# Designing a minibinder for a Sulfolobaceae AAA family ATPase

Target, an AAA family ATPase from Sulfolobaceae: MKISDFVFEKGSVVSLYGVAGSGKTNIILQVINEITPSLYISTEGVSYQARVEGIRWKKDVYFANTNNIFELVSIIIKATKLNLKLISVDTINRFYRESRKVKDLEYPILMLLALSRESNVKVLLSWEVAGNNRVSGEKFMRKISEDILRVTKNYIIGNLRVCKFKISSNGVEGCL

Starting binder: EEDLEELIEWFLKRRDAFKFFKVDKDEIKEFVKEVEKYDSAVIYKRKNSDDGDYYFEEVLVKN

A model of the two together, with the target as the first chain:
Amino acid sequence: MKISDFVFEKGSVVSLYGVAGSGKTNIILQVINEITPSLYISTEGVSYQARVEGIRWKKDVYFANTNNIFELVSIIIKATKLNLKLISVDTINRFYRESRKVKDLEYPILMLLALSRESNVKVLLSWEVAGNNRVSGEKFMRKISEDILRVTKNYIIGNLRVCKFKISSNGVEGCL
Amino acid sequence: EEDLEELIEWFLKRRDAFKFFKVDKDEIKEFVKEVEKYDSAVIYKRKNSDDGDYYFEEVLVKN
């Protein structure tokens, strides 16, 4: 079973959460290369680029960096022109965590949900956890997600199902 | 060329299907004004060069 098959088994709008260093970004980068055309949107700067270097990318994989909520919304609008099958945001709650403004979470998510419903686009969101292991915006995550997966060092954990994975320099092996 | 305000309103009006949001029309207009300042935000494509190096190529997509 491919990691993308596991991730989207229960729905088209899926959320990942886990502590920093758990492998959320590696999982997302694997999935966007498995379902194309696809777009990876970073709200965490360019740190993901080091992971990109070892992967052989398909031709229709796109990347964007955003530093604020308005850039994120602008990128989502531009993405409608790319005929995508998958859009991912890593992490969707970054700007909400910084601003504490509910709209900085609501607006991009509502736009992504509209895009998913109207254009049959899969949506993969990652959520940063706070120091107490709680997701900032958890009530929102649980209301909008068709599935919610916890990413740990070696496992993606869903409801009564699990995917074992291994990170290498060339991507992610899984489900093992 | 699409009116950016109409496009954002189209996206946000889908919120009624989820019934846990109330979005003020005046708030949408103010939000749109800020988004317009960031039309320069860019989508990239990763490409391999002929010598085996990788680079990001800008994909021109207009709002």

All structures and outcomes here are computed predictions for the binding interface, not measurements.

## Helix 1 and the loop after helix 2

Problem: What does R14E/S40I/A41G do to the starting binder?

Solution: The mutant is predicted to bind more tightly and becomes the running best. In the binder's loop, Ile40 lies against target Phe70, Glu71 and Ser74, where serine only grazed Lys78. Gly41 adds a backbone hydrogen bond to target Ser74, while Glu14 in helix 1 gives up arginine's salt bridge to target Glu118. The loop's extra contacts may outweigh that loss, though no swap is tested alone.

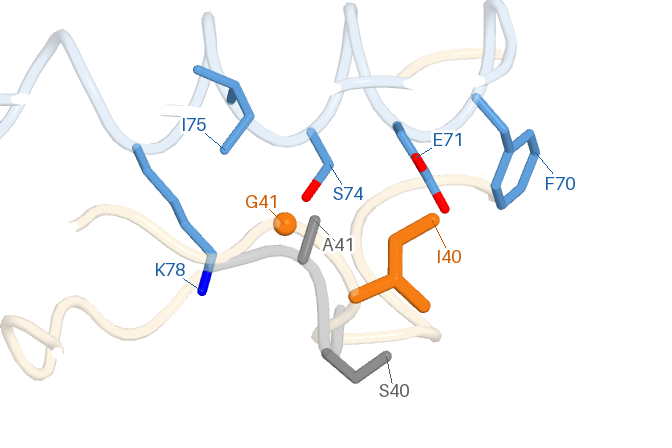
A41G and S40I near target Phe70, Ser74 and Lys78, with old side chains gray, new ones orange and target residues blue. In every panel, a dashed line is a polar contact in that particular model; only those that persist from model to model count as bonds in the text.

Problem: How does W10L/E34K/I40L, spanning both helices and that loop, compare?

Solution: Predicted binding is about the same, so the running best stays. Leu10 meets target Glu118 where tryptophan met Arg117, and neither residue at binder position 34 holds a lasting contact. Leu40 still covers target Phe70 and Glu71, suggesting that either branched hydrocarbon fits.

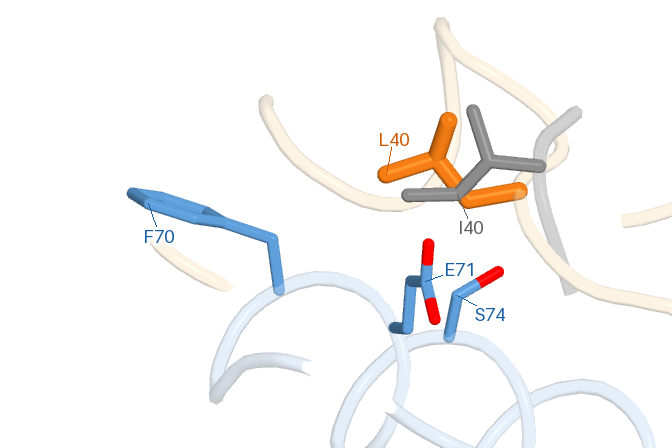
I40L beside target Phe70, Glu71 and Ser74.

## The helices and their adjoining loops

Problem: What follows from F18V in helix 1 with E27Q/I28Q in helix 2?

Solution: Predicted binding is far weaker, and the complex cannot be placed reliably. In the running best, Phe18 touches target Leu113, Glu27 pairs with target Lys103, and Ile28 rests on target Tyr107 and Leu110. Losing nonpolar surface and a charge together could explain the result.

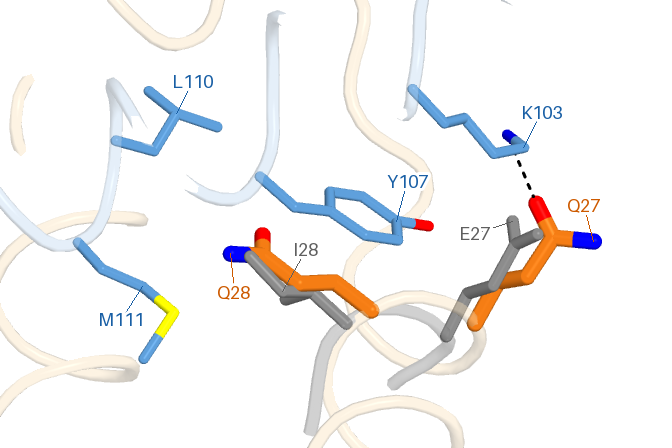
I28Q and E27Q near target Lys103, Tyr107 and Leu110.

Problem: How does the binder take F11L/F20Y/I43Y, in helix 1 and two loops?

Solution: This mutant is expected to bind much more weakly and has no dependable modelled position. Binder Phe11 had covered target Leu110, Leu113, Ala114 and Arg117, while binder Phe20 met target Phe140. Ile43 sat among target Tyr62, Ile75, Lys78 and Leu82, a largely nonpolar site that tyrosine might overcrowd. Any of the swaps could be responsible.

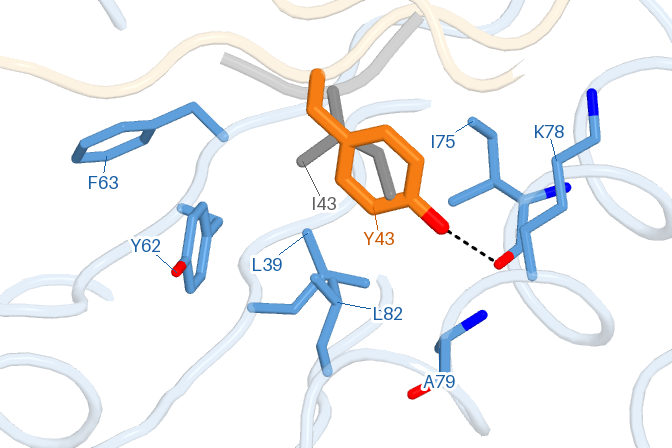
I43Y among target Tyr62, Ile75, Lys78 and Leu82.

Problem: What about F20M/F21I/V23I, in the loop between the helices?

Solution: The prediction is weaker binding. Met20 only brushes target Lys143, whereas phenylalanine also reached Lys139 and Phe140. Ile21 keeps target Glu106 and Phe140 but loses Ile109 and Ile144, and Ile23 loses target Glu106. The broad ring at binder position 20 may be hard to replace.

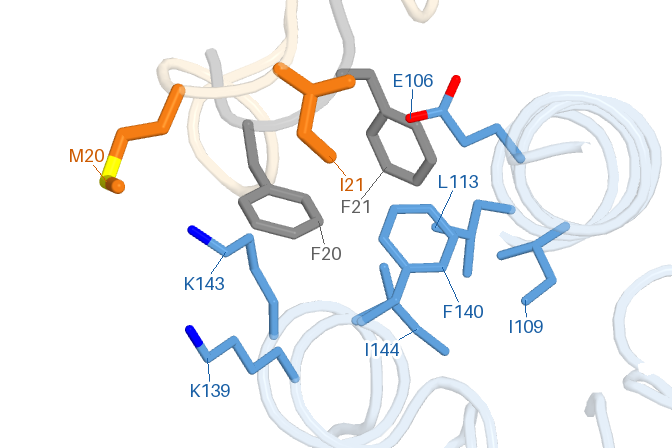
F21I and F20M near target Glu106, Phe140 and Lys143.

Problem: What happens when helix 1 takes F11L and helix 2 takes E34W/V35R?

Solution: The mutant is predicted to bind far more weakly, with no trustworthy placement. Binder Glu34 had no persistent contact, but Val35 nestled against target Phe70, Val73, Ser74 and Ile77. A long, charged arginine probably suits that patch poorly, although shrinking binder Phe11 may also matter.

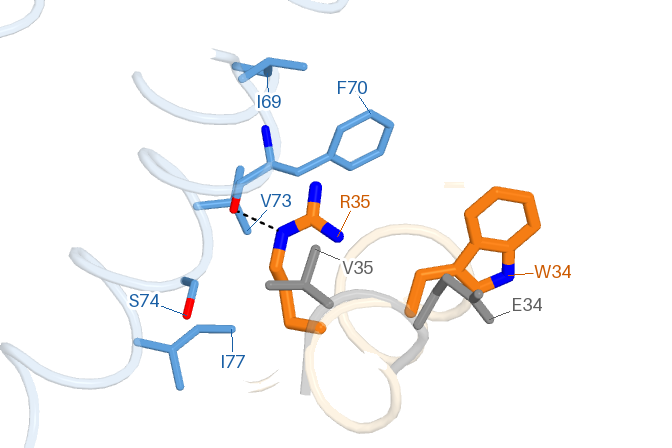
V35R and E34W near target Phe70, Val73 and Ile77.

Problem: Where does F21K/V61I, in the loop between the helices and the C-terminal tail, lead?

Solution: Tighter binding is predicted, and both swaps join the running best. Ile61 keeps valine's side-chain contacts with target Lys78 and Lys81 and adds Leu82, though a backbone hydrogen bond goes. Lys21 abandons phenylalanine's contacts with target Glu106, Ile109, Phe140 and Ile144, so that ring appears dispensable. The longer isoleucine may help, but its share is unknown.

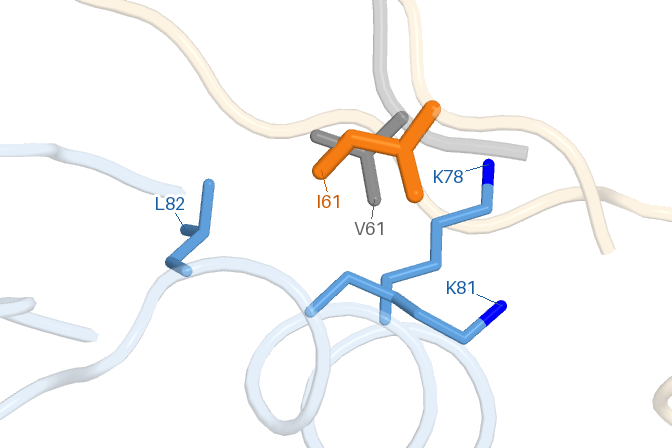
V61I beside target Lys78, Lys81 and Leu82.

## From the helices to the strands

Problem: What does V42T do in the loop before strand 1?

Solution: Predicted binding weakens sharply. Both side chains only skim target Phe63, Ala64 and Ile75, and threonine loses a faint touch on Lys78. Binder Tyr38 leaves target Phe70 and the loop's hydrogen bonds shift. The added hydroxyl may unsettle the loop, but direct contacts hardly explain so large an effect.

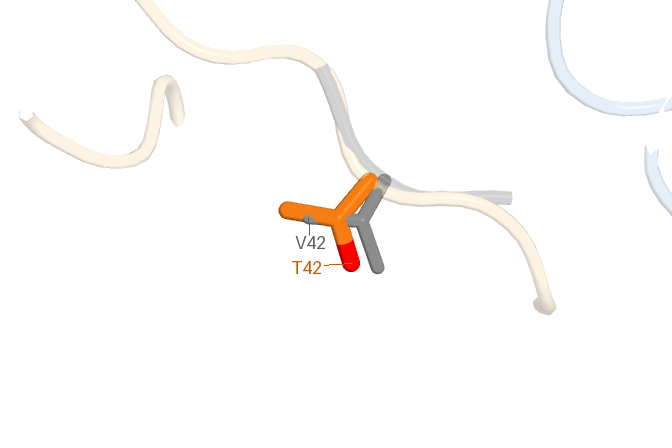
V42T, with no target residue close enough to be drawn.

Problem: How does R15K/F31H, one swap in each helix, fare?

Solution: It is predicted to bind much more weakly, and its position on the target is uncertain. Binder Arg15 only grazed target Leu110, and lysine keeps the charge. Binder Phe31 lay against target Phe70, Val73 and Tyr107, so the smaller, more polar histidine is the likelier cause.

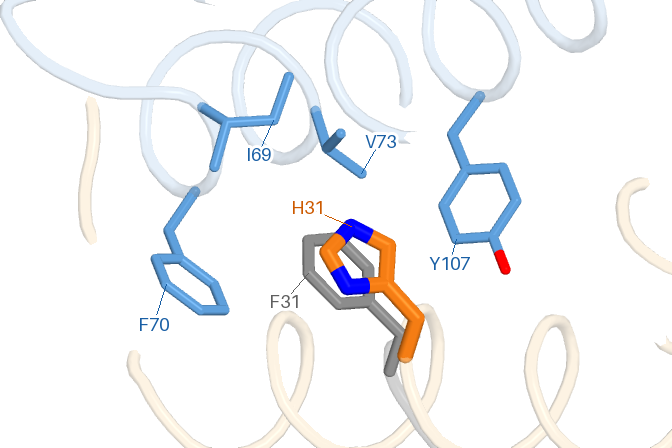
F31H among target Ile69, Phe70, Val73 and Tyr107.

Problem: What is the effect of V23A/D39Q/F56A, in two loops and strand 2?

Solution: Far weaker binding is expected. Ala23 loses valine's hold on target Glu106 and Leu110, and Gln39 trades aspartate's salt bridge with target Lys78 for a backbone hydrogen bond. Ala56 no longer reaches target Gln49 and Phe63. All three losses could contribute.

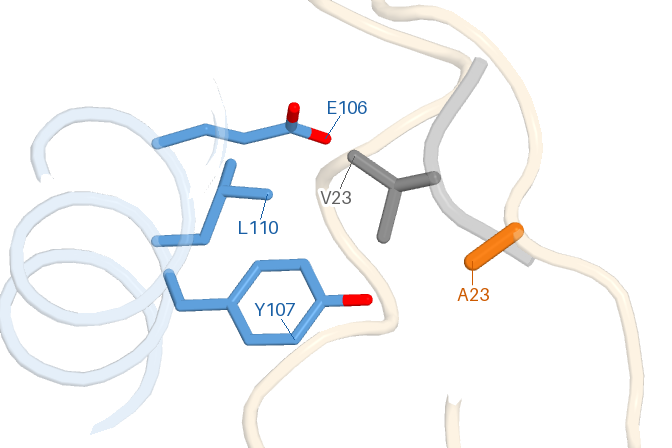
V23A near target Glu106, Tyr107 and Leu110.

Problem: What does V32A change in helix 2?

Solution: The mutant is predicted to bind more weakly. Valine lightly touched target Ile77 and Met111, while alanine just reaches Ile77. Even this marginal nonpolar bulk seems useful, perhaps by filling space beside the helix.

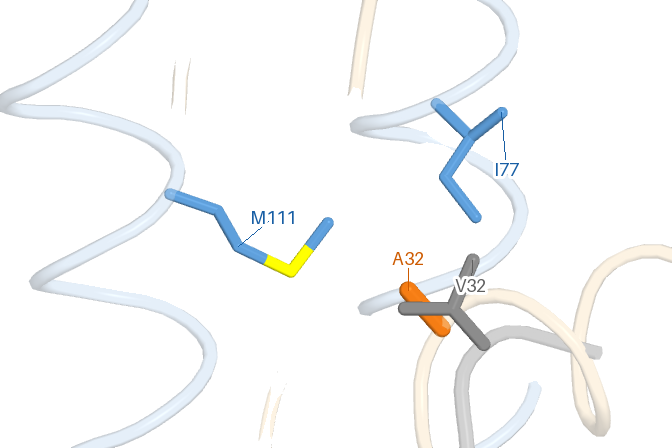
V32A near target Ile77 and Met111.

Problem: And R46L, in strand 1?

Solution: This swap is predicted to tighten binding and enters the running best. Arginine touched target Val52 and Trp57 and formed a salt bridge with Glu53. Leucine sits against target Trp57 and Phe63, and its backbone hydrogen bonds to that of target Val61. Nonpolar contact with the rings and better strand pairing apparently outweigh the lost charge pair.

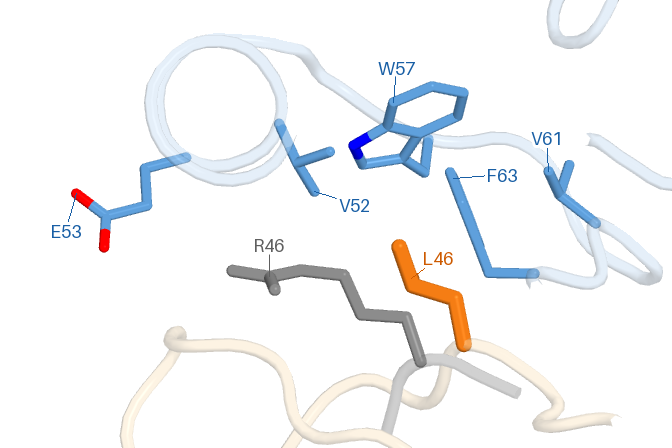
R46L near target Glu53, Trp57, Val61 and Phe63.

## Helix 2 and its surroundings

Problem: What comes of L7I/V23I/F31Y, across both helices and the loop between them?

Solution: Predicted binding is much weaker. Ile7 meets target Ile77 more fully than leucine did, and Ile23 shifts from target Leu110 to Tyr107. Tyr31 keeps target Phe70, Val73 and Tyr107 but loses Ile69. Its hydroxyl may fit this nonpolar site poorly, though the other swaps cloud the picture.

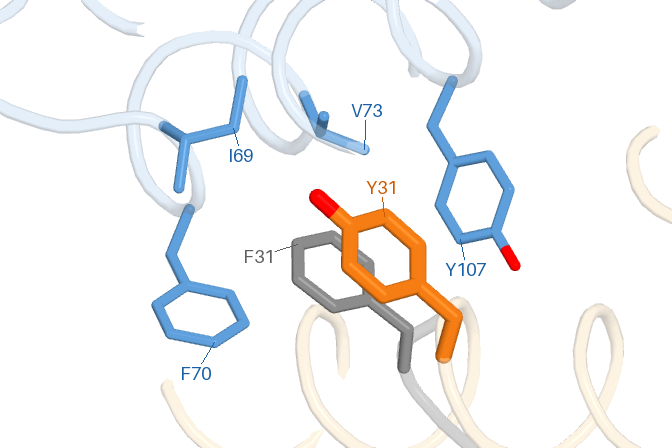
F31Y among target Ile69, Phe70, Val73 and Tyr107.

Problem: How does F20A/Y38K/L46G, in a loop, helix 2 and strand 1, turn out?

Solution: The mutant is expected to bind far more weakly. In the running best, Phe20 spans target Glu106, Leu110, Phe140, Lys143 and Ile144, and alanine holds none of them. Lys38 only skims target Phe70, on which tyrosine rested. Gly46 keeps the backbone bond to target Val61 but loses Trp57 and Phe63, so backbone pairing alone seems unable to offset these losses.

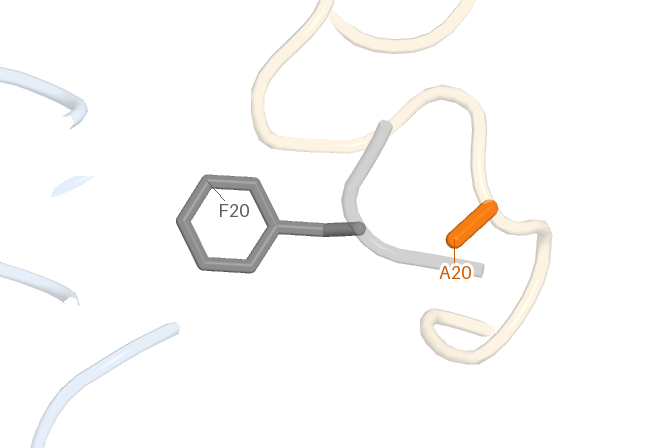
F20A with the old binder laid onto the new pose and no target residue close enough to be drawn.

Problem: What does E27I alone do in helix 2?

Solution: Predicted binding drops steeply. Glutamate lightly touched target Lys103 and Tyr107, and isoleucine brushes only Tyr107. Binder Val23 also slips off target Glu106 and Leu110. A negative charge near the lysine may help position this region, although such slight contacts explain the drop only partly.

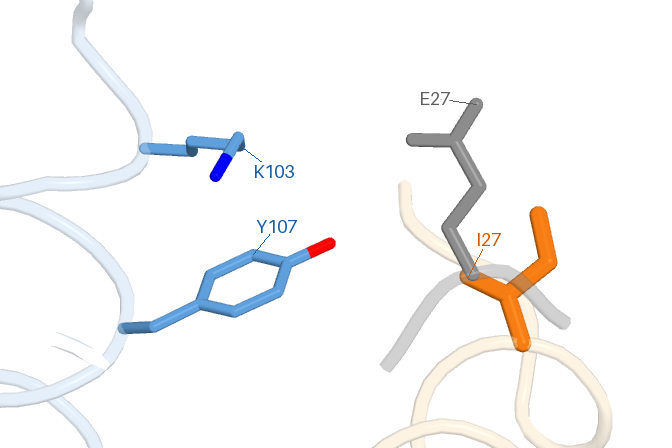
E27I near target Lys103 and Tyr107.

Problem: What happens when F31Y in helix 2 comes with E2R near the N-terminus?

Solution: Weaker binding is predicted. Neither residue at binder position 2 stays in touch with the target, while Tyr31 again loses target Ile69. That points toward the tyrosine, though the charge reversal could act indirectly.

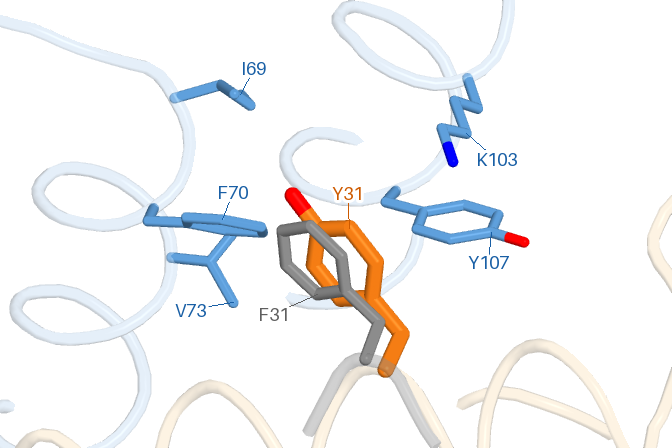
F31Y near target Ile69, Phe70, Val73, Lys103 and Tyr107.

Problem: How does A17I/F31Y, in helices 1 and 2, compare?

Solution: It is predicted to bind much more weakly. Ile17 gains a faint touch on target Arg117, where alanine had none, but Tyr31 loses both target Ile69 and Phe70. Every mutant carrying F31Y fares worse, which suggests a preference for phenylalanine, though the swap never appears alone.

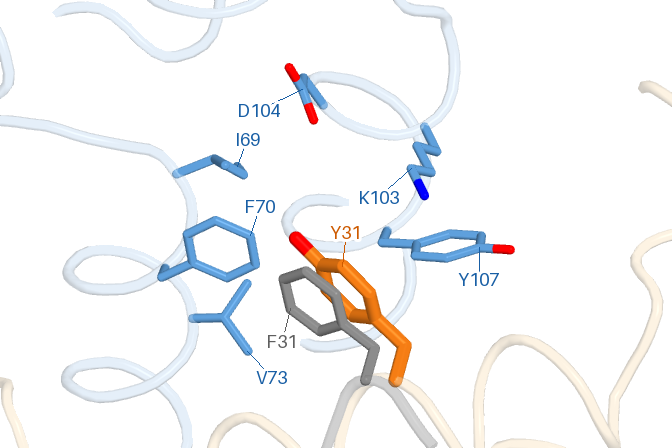
F31Y near target Ile69, Phe70, Val73, Asp104 and Tyr107.

## What this target wants from a binder

The best design carries R14E/F21K/S40I/A41G/R46L/V61I and is predicted to bind far more tightly than the start, with a confidently modelled interface.

Final binder: EEDLEELIEWFLKERDAFKFKKVDKDEIKEFVKEVEKYDIGVIYKLKNSDDGDYYFEEVLIKN

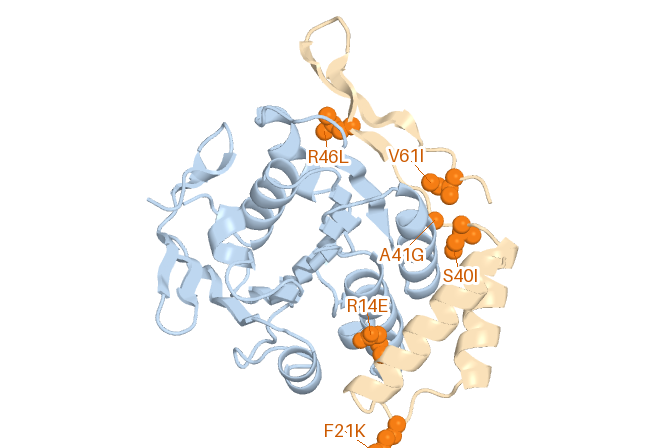
The final complex, with the target pale blue, the binder pale orange and side chains that differ from the start as orange spheres.

The predictions favor nonpolar cover over the target's helices. Binder Phe11, Phe18 and Phe20 line the surface around target Leu110, Leu113 and Phe140, while binder Phe31 and Val35 cover target Phe70 and Val73. Branched hydrocarbons suit binder positions 40 and 61, and Ile43 fills the site by target Ile75 and Leu82. Along the paired strands, binder Leu46 and Phe56 meet target Phe63, with leucine preferred to arginine at 46.

The predictions also favor keeping binder Glu27 near target Lys103, and possibly binder Asp39 near target Lys78. They argue against threonine at binder position 42, alanine at 32 and isoleucine at 27. On the less direct evidence of combined swaps, they also discourage polar rings at 31, arginine at 35 and smaller side chains at 11 and 20.